The target is an HNH endonuclease, or possibly one domain of it, from a family of enzymes that cut nucleic acids.

Target sequence: MKSVIGVYLDNSDFFYHRARFLDAIEMIESGFKEYRLAHDDLEALQGNSVFTLQAKALCKSRIDIASKKIERGMSWLRTAEINMGQWYGENLENKRTFVNVENLKDY

The binder is an antibody Fv, a heavy-chain variable domain (H:) paired with a light-chain one (L:).

Starting design: VH: EVQLLESGGGLVQPGGSLRLSCAASGINLGSYGFIYWVRQAPGKGLEWIGSIDGKDPSLTYYADSAKGRFTISRDNSKNTLYLQMNSLRAEDTAVYYCARDGSDIPETMYLWGQGTLVTVSS VL: DIQMTQSPSSLSASVGDRVTITCQASESVINNYLAWYQQKPGKAPKLLIYRASNLQSGVPSRFSGSGSGTDFTLTISSLQPEDFATYYCQQSNPLSDEPYTFGGGTKVEIK

Co-folded model of the target and the binder:
Amino acid sequence: MKSVIGVYLDNSDFFYHRARFLDAIEMIESGFKEYRLAHDDLEALQGNSVFTLQAKALCKSRIDIASKKIERGMSWLRTAEINMGQWYGENLENKRTFVNVENLKDY
Amino acid sequence: EVQLLESGGGLVQPGGSLRLSCAASGINLGSYGFIYWVRQAPGKGLEWIGSIDGKDPSLTYYADSAKGRFTISRDNSKNTLYLQMNSLRAEDTAVYYCARDGSDIPETMYLWGQGTLVTVSS
Amino acid sequence: DIQMTQSPSSLSASVGDRVTITCQASESVINNYLAWYQQKPGKAPKLLIYRASNLQSGVPSRFSGSGSGTDFTLTISSLQPEDFATYYCQQSNPLSDEPYTFGGGTKVEIK
């Protein structure tokens, strides 16, 4: 067997953090949609009856939840990007055996 | 072969304590993803008890039924997760499973151990 | 936290039947983080479906999941002898201090 040069990649961390990144984008998009709907509902409520004030309070709660969803999604996005970058740096700096560059595009 | 193996179950009196272990092989518990404790009382459904993140152990969560009584910890050098159970009650009688996220499946209990039985009885 | 109502609690069916199991969440399930598990007596649960509709590798194609928001369905298109088991749904809410909730289970028995 002549020399075979291969790249050993443990890509489990990369794929997990990529999944988190994609989930974070979905969470952010959903949060903005929910924020807009709750904001529009709040603006549509008029008057100061007990019923109306209670409905306004629920809309404000929905806005708060949507804001927390967006914030959590942004945190996930940053963390996933960092972890993917750390995985990439660790695997390159550990001088693992490499396959030629064209095989990497199949990941 | 990737597996999780629970141990430490047994018979204990109400008010007692017990520590369960979940040993991992073929997978690194200090990596990505959550690791979970889930229990199942005899003839009953599944109940999530708590979870801890593989990379950031400060991300630890407990069910209300476990808060203040149960503690999740891990020893990455032994690749082992622990569940310390204190002030045990009869309703804590169950098979206890550990479980883990898949490599690209967050928030989902992909890999499960075989379970260990805890019986809390006088 | 989110309550999961799973129905029916049990059903009897024959080999070849189409089986439908439902889960209803008390609040909308974020990111469709809804999983389905199969459990046989004395065994750990096994993942079938993740993210509501994605079939786990190695799971037969007769299993399918659907739904979004609060209403989710597991379907077995043609029941096989090895499918007699208890099925659980499970949701994850990343905004909650108690993120994970299981449904009560559905036991599928031979008629």

Residues are numbered sequentially along each chain. All structures here were computed, and so were all effects on binding, which came from a prediction model's own scoring of each interface; nothing was measured.

The starting design sat across a helical surface rich in charge. The heavy chain covered one end, where H:Tyr32 packed on Ser12, Asp13 and Tyr16 of the target, H:Lys55 paired with Asp13, and H:Glu107 formed a salt bridge with Arg20. The light chain covered the other: L:Arg51 paired with Asp23 and Glu26, L:Tyr33 hydrogen-bonded to Asp23 and packed on Trp76, and L:Ile30 rested on Lys69.

### Trial 1: H:L59A + H:D101E

H:Leu59, in CDR-H2, made no steady contact with the target. H:Asp101, in CDR-H3, hydrogen-bonded to Tyr16 and packed on it. With both swaps the design ranked higher and became the parent. H:Glu101 kept its hold on Tyr16 and added a salt bridge with Arg20, probably because glutamate carries the same charge on a longer side chain. H:Ala59 still touched nothing, though the pair was only tested together. Some packing by H:Ser103, H:Asp104 and H:Pro106 was lost.

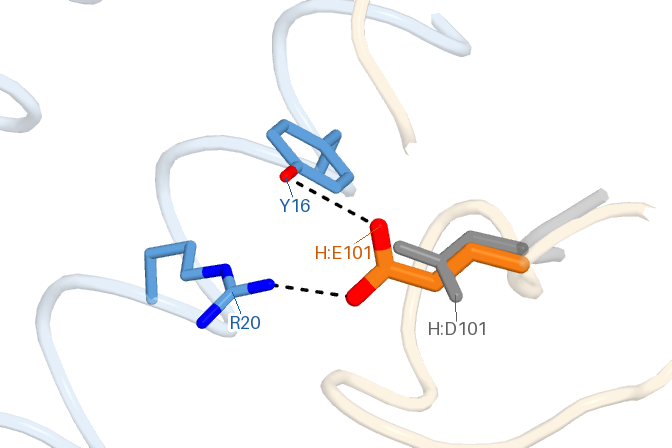
H:D101E beside target residues Tyr16 and Arg20, with the old side chain in gray, the new one in orange and the target in blue. The close-ups each come from a single predicted structure, whose polar contacts are dashed; a bond that most other predictions lack is treated as absent in the text.

### Trial 2: H:S103Y + H:E107R

Both positions lie in CDR-H3. In the parent, H:Ser103 shared a backbone-to-backbone hydrogen bond with Tyr16, while H:Glu107 packed on Arg20 and Trp76 and formed a salt bridge with Arg20. The double swap ranked lower, and the parent stayed. H:Tyr103 packed on Ser12, but the backbone bond was gone, H:Arg107 made only slight contact, and H:Glu101 lost its contacts with Tyr16. Placing arginine opposite Arg20 set two positive charges against each other, a likely part of the problem.

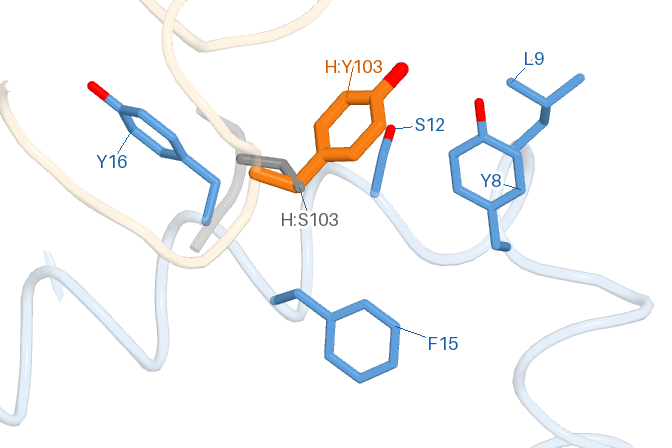
H:S103Y near target residues Tyr8, Leu9, Ser12, Phe15 and Tyr16.

### Trial 3: H:S31A + L:I30A

H:Ser31, in CDR-H1, only grazed Ser12 and Asp13. L:Ile30, in CDR-L1, packed on Lys69. The modelled interaction became much weaker, and the parent was kept. The model could not place this variant reliably, so there are no new contacts to read. Alanine offers less nonpolar surface than isoleucine, which may have mattered at L:30, but the swaps were not separated.

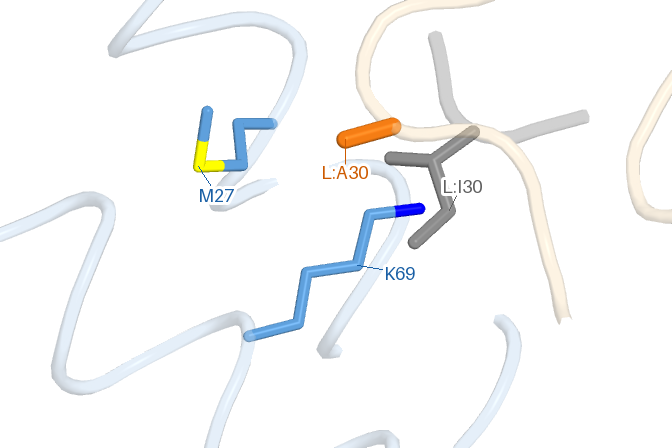
L:I30A near target residues Met27 and Lys69.

### Trial 4: H:D53L + H:E107Y

H:Asp53, in CDR-H2, brushed Tyr16. H:Glu107 held Arg20 through its salt bridge and also packed on Trp76. This pair ranked far below the parent, which was retained, and its binding position was too uncertain to interpret. Tyrosine is normally uncharged and could not replace the salt bridge, a plausible cause that the pairing leaves unproven.

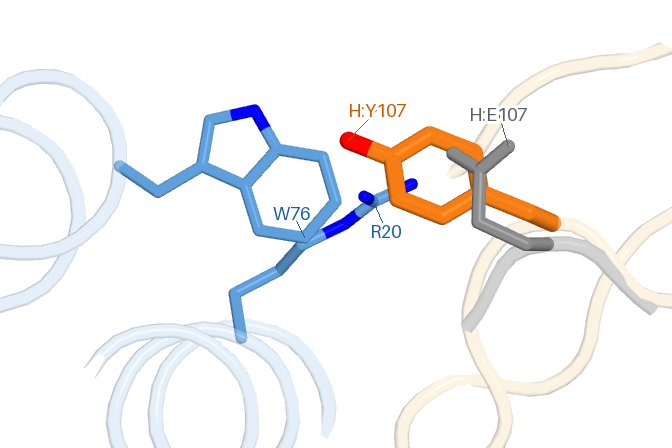
H:E107Y, laid onto the earlier design's pose, with target residues Arg20 and Trp76.

### Trial 5: H:Y32L + H:E101L

H:Tyr32, in CDR-H1, packed on Asp13, Tyr16 and His17, and its backbone hydrogen-bonded to Asp13. H:Glu101 bonded to Tyr16 and bridged to Arg20. Swapping both for leucine made the predicted interaction far weaker, and the parent did not change. No dependable arrangement emerged. Leucine has no charge to offer Arg20, which probably hurt, although the loss of the tyrosine ring may have contributed.

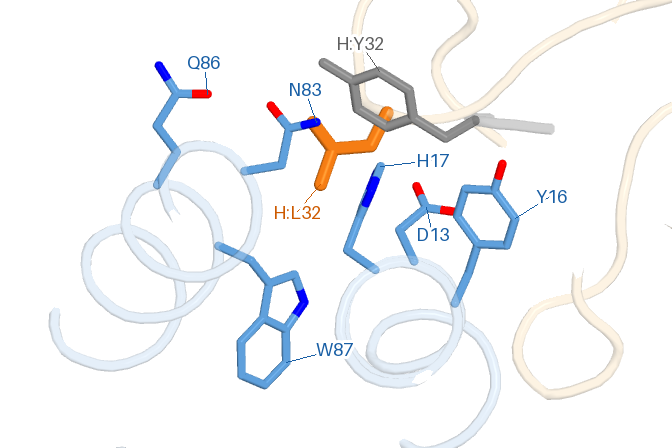
H:Y32L near target residues Asp13, Tyr16, His17, Asn83, Gln86 and Trp87.

### Trial 6: H:D53Y + L:R51N

H:Asp53 again had only its light touch on Tyr16 to lose. L:Arg51, in CDR-L2, made salt bridges with Asp23 and Glu26. The variant ranked far lower, leaving the parent in place, and the model gave no trustworthy contacts for it. Asparagine is neutral, so it could not pair with the two acids; that is the likelier weakness, though H:Tyr53 cannot be cleared.

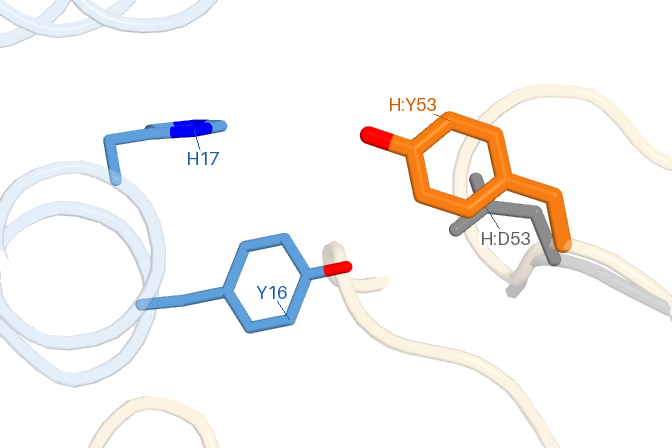
H:D53Y, laid onto the earlier design's pose, with target residues Tyr16 and His17.

### Trial 7: H:Y32V + H:F34W

H:Tyr32 had the packing and backbone bond described in trial 5. H:Phe34, also in CDR-H1, scarcely reached Arg20. Again the modelled interaction weakened greatly, and the parent carried on. The predicted placement was unreliable. Valine is small and lacks an aromatic ring, so it probably could not cover the same surface, but the effect of H:Trp34 is unknown.

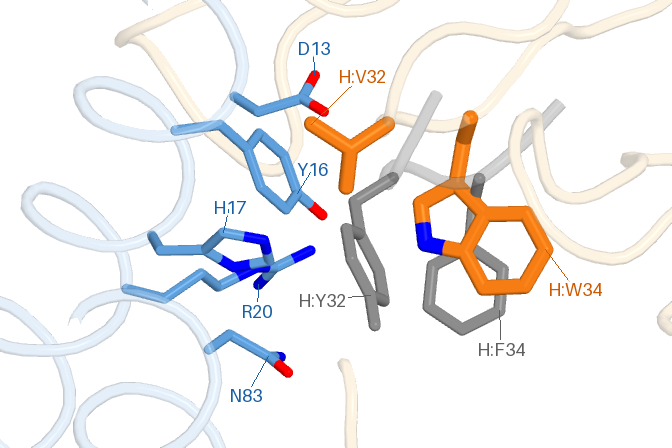
H:Y32V and H:F34W near target residues Asp13, Tyr16, His17, Arg20 and Asn83.

### Trial 8: H:S103D

This single swap changed the residue whose backbone bonded to the backbone of Tyr16. It ranked far lower on its own, so the parent remained. The model reached no firm placement. Aspartate also has a backbone that could in principle form that bond, so the contacts do not explain the size of the drop.

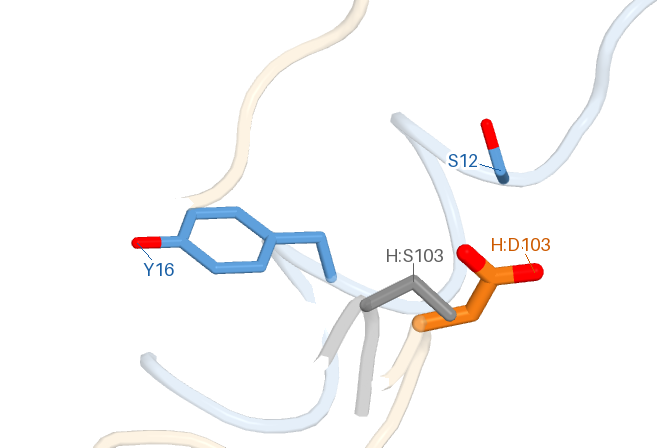
H:S103D near target residues Ser12 and Tyr16.

### Trial 9: H:E101L + L:L95W

H:Glu101 held Tyr16 and Arg20, as before. L:Leu95, in CDR-L3, packed on Lys68 and Arg72. The result was a much lower rank, with no change of parent and no settled position for the binder. Losing the negative charge facing Arg20 is again a reasonable suspect, while the larger tryptophan at L:95 remains untested alone.

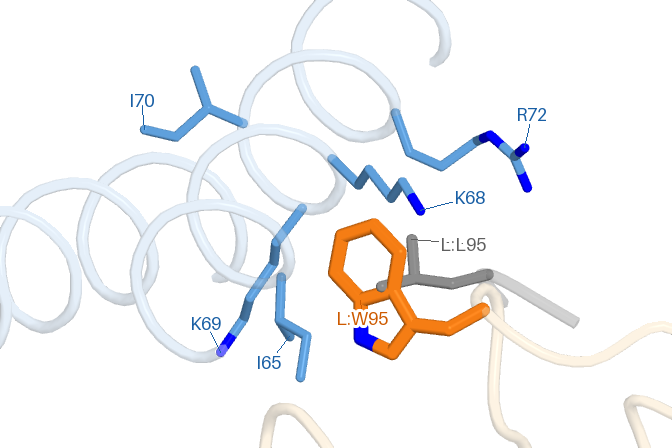
L:L95W, laid onto the earlier design's pose, with target residues Ile65, Lys68, Lys69, Ile70 and Arg72.

### Trial 10: L:I30W

L:Ile30 packed on Lys69, and here it was swapped alone. The predicted interaction was far weaker with tryptophan, and the parent was kept. Its contacts could not be assigned with confidence. The much bulkier side chain may not have fitted the space that isoleucine filled.

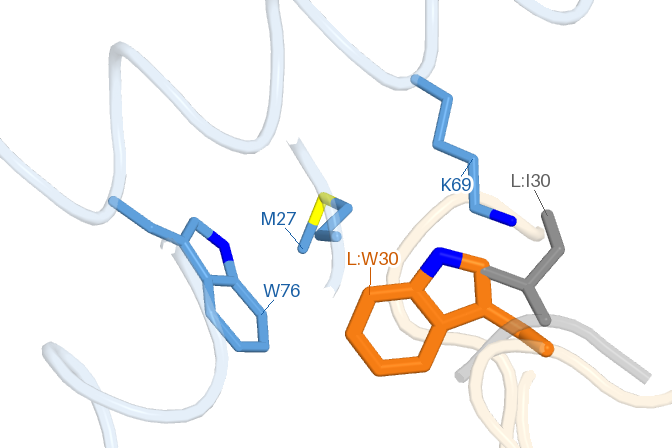
L:I30W near target residues Met27, Lys69 and Trp76.

### Trial 11: L:Y33W

L:Tyr33, in CDR-L1, hydrogen-bonded to Asp23 and packed on Asp23 and Trp76. Changed by itself to tryptophan, it sent the design far down the ranking, and the parent stood. No clear interface was predicted. Tryptophan is also aromatic, but it is larger and lacks tyrosine's hydroxyl, so an aromatic ring alone was probably not enough.

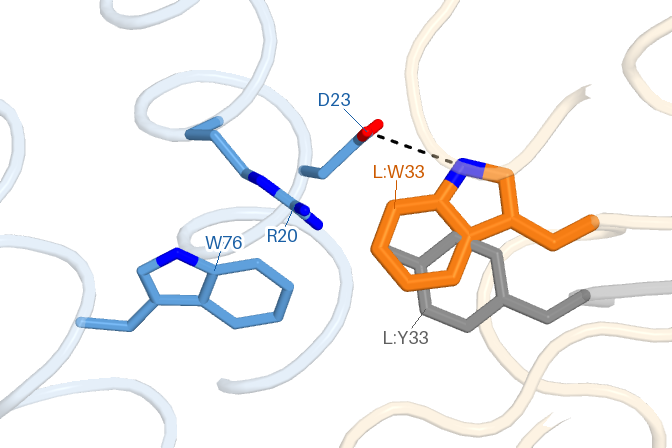
L:Y33W near target residues Arg20, Asp23 and Trp76.

### Trial 12: H:K55H + H:E107D

H:Lys55, in CDR-H2, now touched Asp13 only lightly. H:Glu107 kept its salt bridge with Arg20 and its packing on Trp76. The two swaps ranked far lower together, and the parent was unchanged. The model was unsure where the variant sat. Aspartate keeps the negative charge but is shorter, so it may have reached Arg20 poorly; H:His55 could also have played a part.

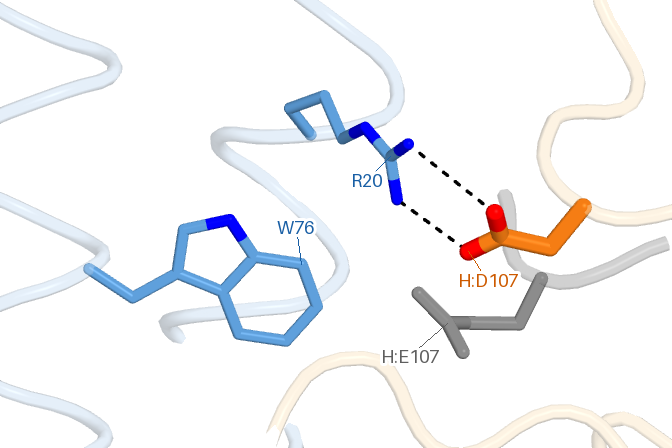
H:E107D near target residues Arg20 and Trp76.

### Trial 13: H:P106K + L:R51H

H:Pro106, in CDR-H3, packed on Ala19 and Arg20. L:Arg51 bridged to Asp23 and Glu26. This combination was predicted to interact far more weakly, and the parent survived it. Its pose was not dependable. Lysine would bring a positive charge towards Arg20, a probable clash of like charges, but the histidine swap may share the blame.

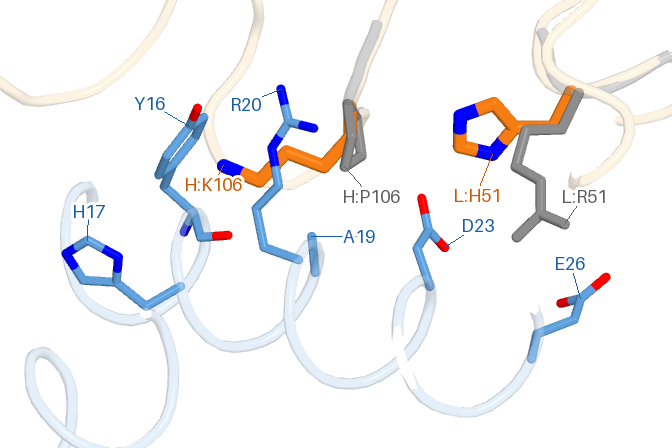
H:P106K and L:R51H, laid onto the earlier design's pose, with target residues Tyr16, His17, Ala19, Arg20, Asp23 and Glu26.

### Trial 14: H:S31K + H:F34Y

H:Ser31 only grazed Ser12 and Asp13, and H:Phe34 scarcely reached Arg20. With both swaps the modelled interaction grew stronger, and this design became the parent. H:Lys31 formed a salt bridge with Asp10 and packed on Asp13, a natural match for a positive side chain near acids. H:Tyr34 made only slight contact with Tyr16 and Arg20, so its share is unclear.

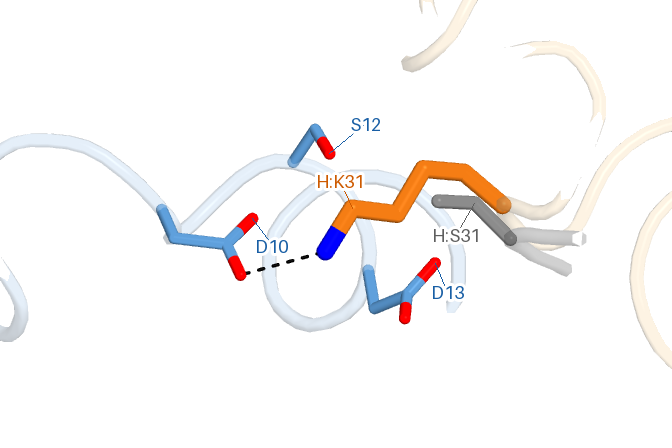
H:S31K near target residues Asp10, Ser12 and Asp13.

### Trial 15: H:D104N

H:Asp104, in CDR-H3, lightly touched Phe15 and Ala19. Swapped alone, it ranked higher, and the new design became the parent. H:Asn104 made the same light contacts, so they do not explain the gain. The differences lay elsewhere: H:Tyr32 and H:Ser103 packed on Ser12, and H:Lys55 hydrogen-bonded to Asn83, while H:Tyr32 lost its backbone bond to Asp13 and its packing on His17.

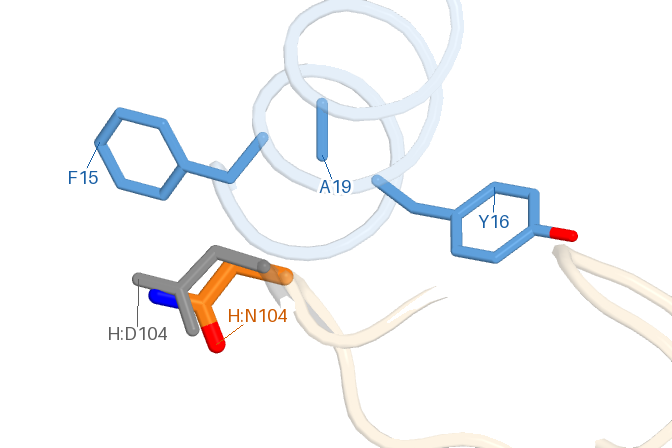
H:D104N near target residues Phe15, Tyr16 and Ala19.

### What this target wants from a binder

The best design was the one from trial 15, carrying H:S31K, H:F34Y, H:L59A, H:D101E and H:D104N. It ranked far higher than the start, with moderate confidence in its predicted interface.

Final design: VH: EVQLLESGGGLVQPGGSLRLSCAASGINLGKYGYIYWVRQAPGKGLEWIGSIDGKDPSATYYADSAKGRFTISRDNSKNTLYLQMNSLRAEDTAVYYCAREGSNIPETMYLWGQGTLVTVSS VL: DIQMTQSPSSLSASVGDRVTITCQASESVINNYLAWYQQKPGKAPKLLIYRASNLQSGVPSRFSGSGSGTDFTLTISSLQPEDFATYYCQQSNPLSDEPYTFGGGTKVEIK

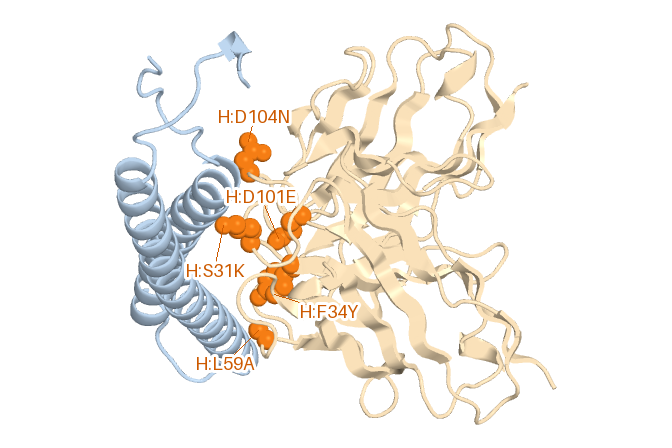
The whole final complex, with the target in pale blue, the binder in pale orange and the side chains that differ from the start as orange spheres.

The predictions favor matching charge along the helices. Arg20 wants acids: glutamate at H:101 and H:107, where every other residue tried after trial 1 ranked lower, though always alongside a second swap. Asp23 and Glu26 want arginine at L:51, with the same caution. Near Asp10 and Asp13, lysine at H:31 looks useful, but it was tested only with H:F34Y.

Shape matters too. The predictions favor tyrosine at L:33 and isoleucine at L:30, where tryptophan alone was costly. Serine suits H:103, since aspartate alone ranked far lower there. Tyrosine at H:32 and proline at H:106 are best kept, on less certain evidence from paired swaps. Asparagine at H:104 is favored for reasons the contacts leave open. Above all, avoid placing positive charge against Arg20 or giving up the charged partners of Arg20, Asp23 and Glu26.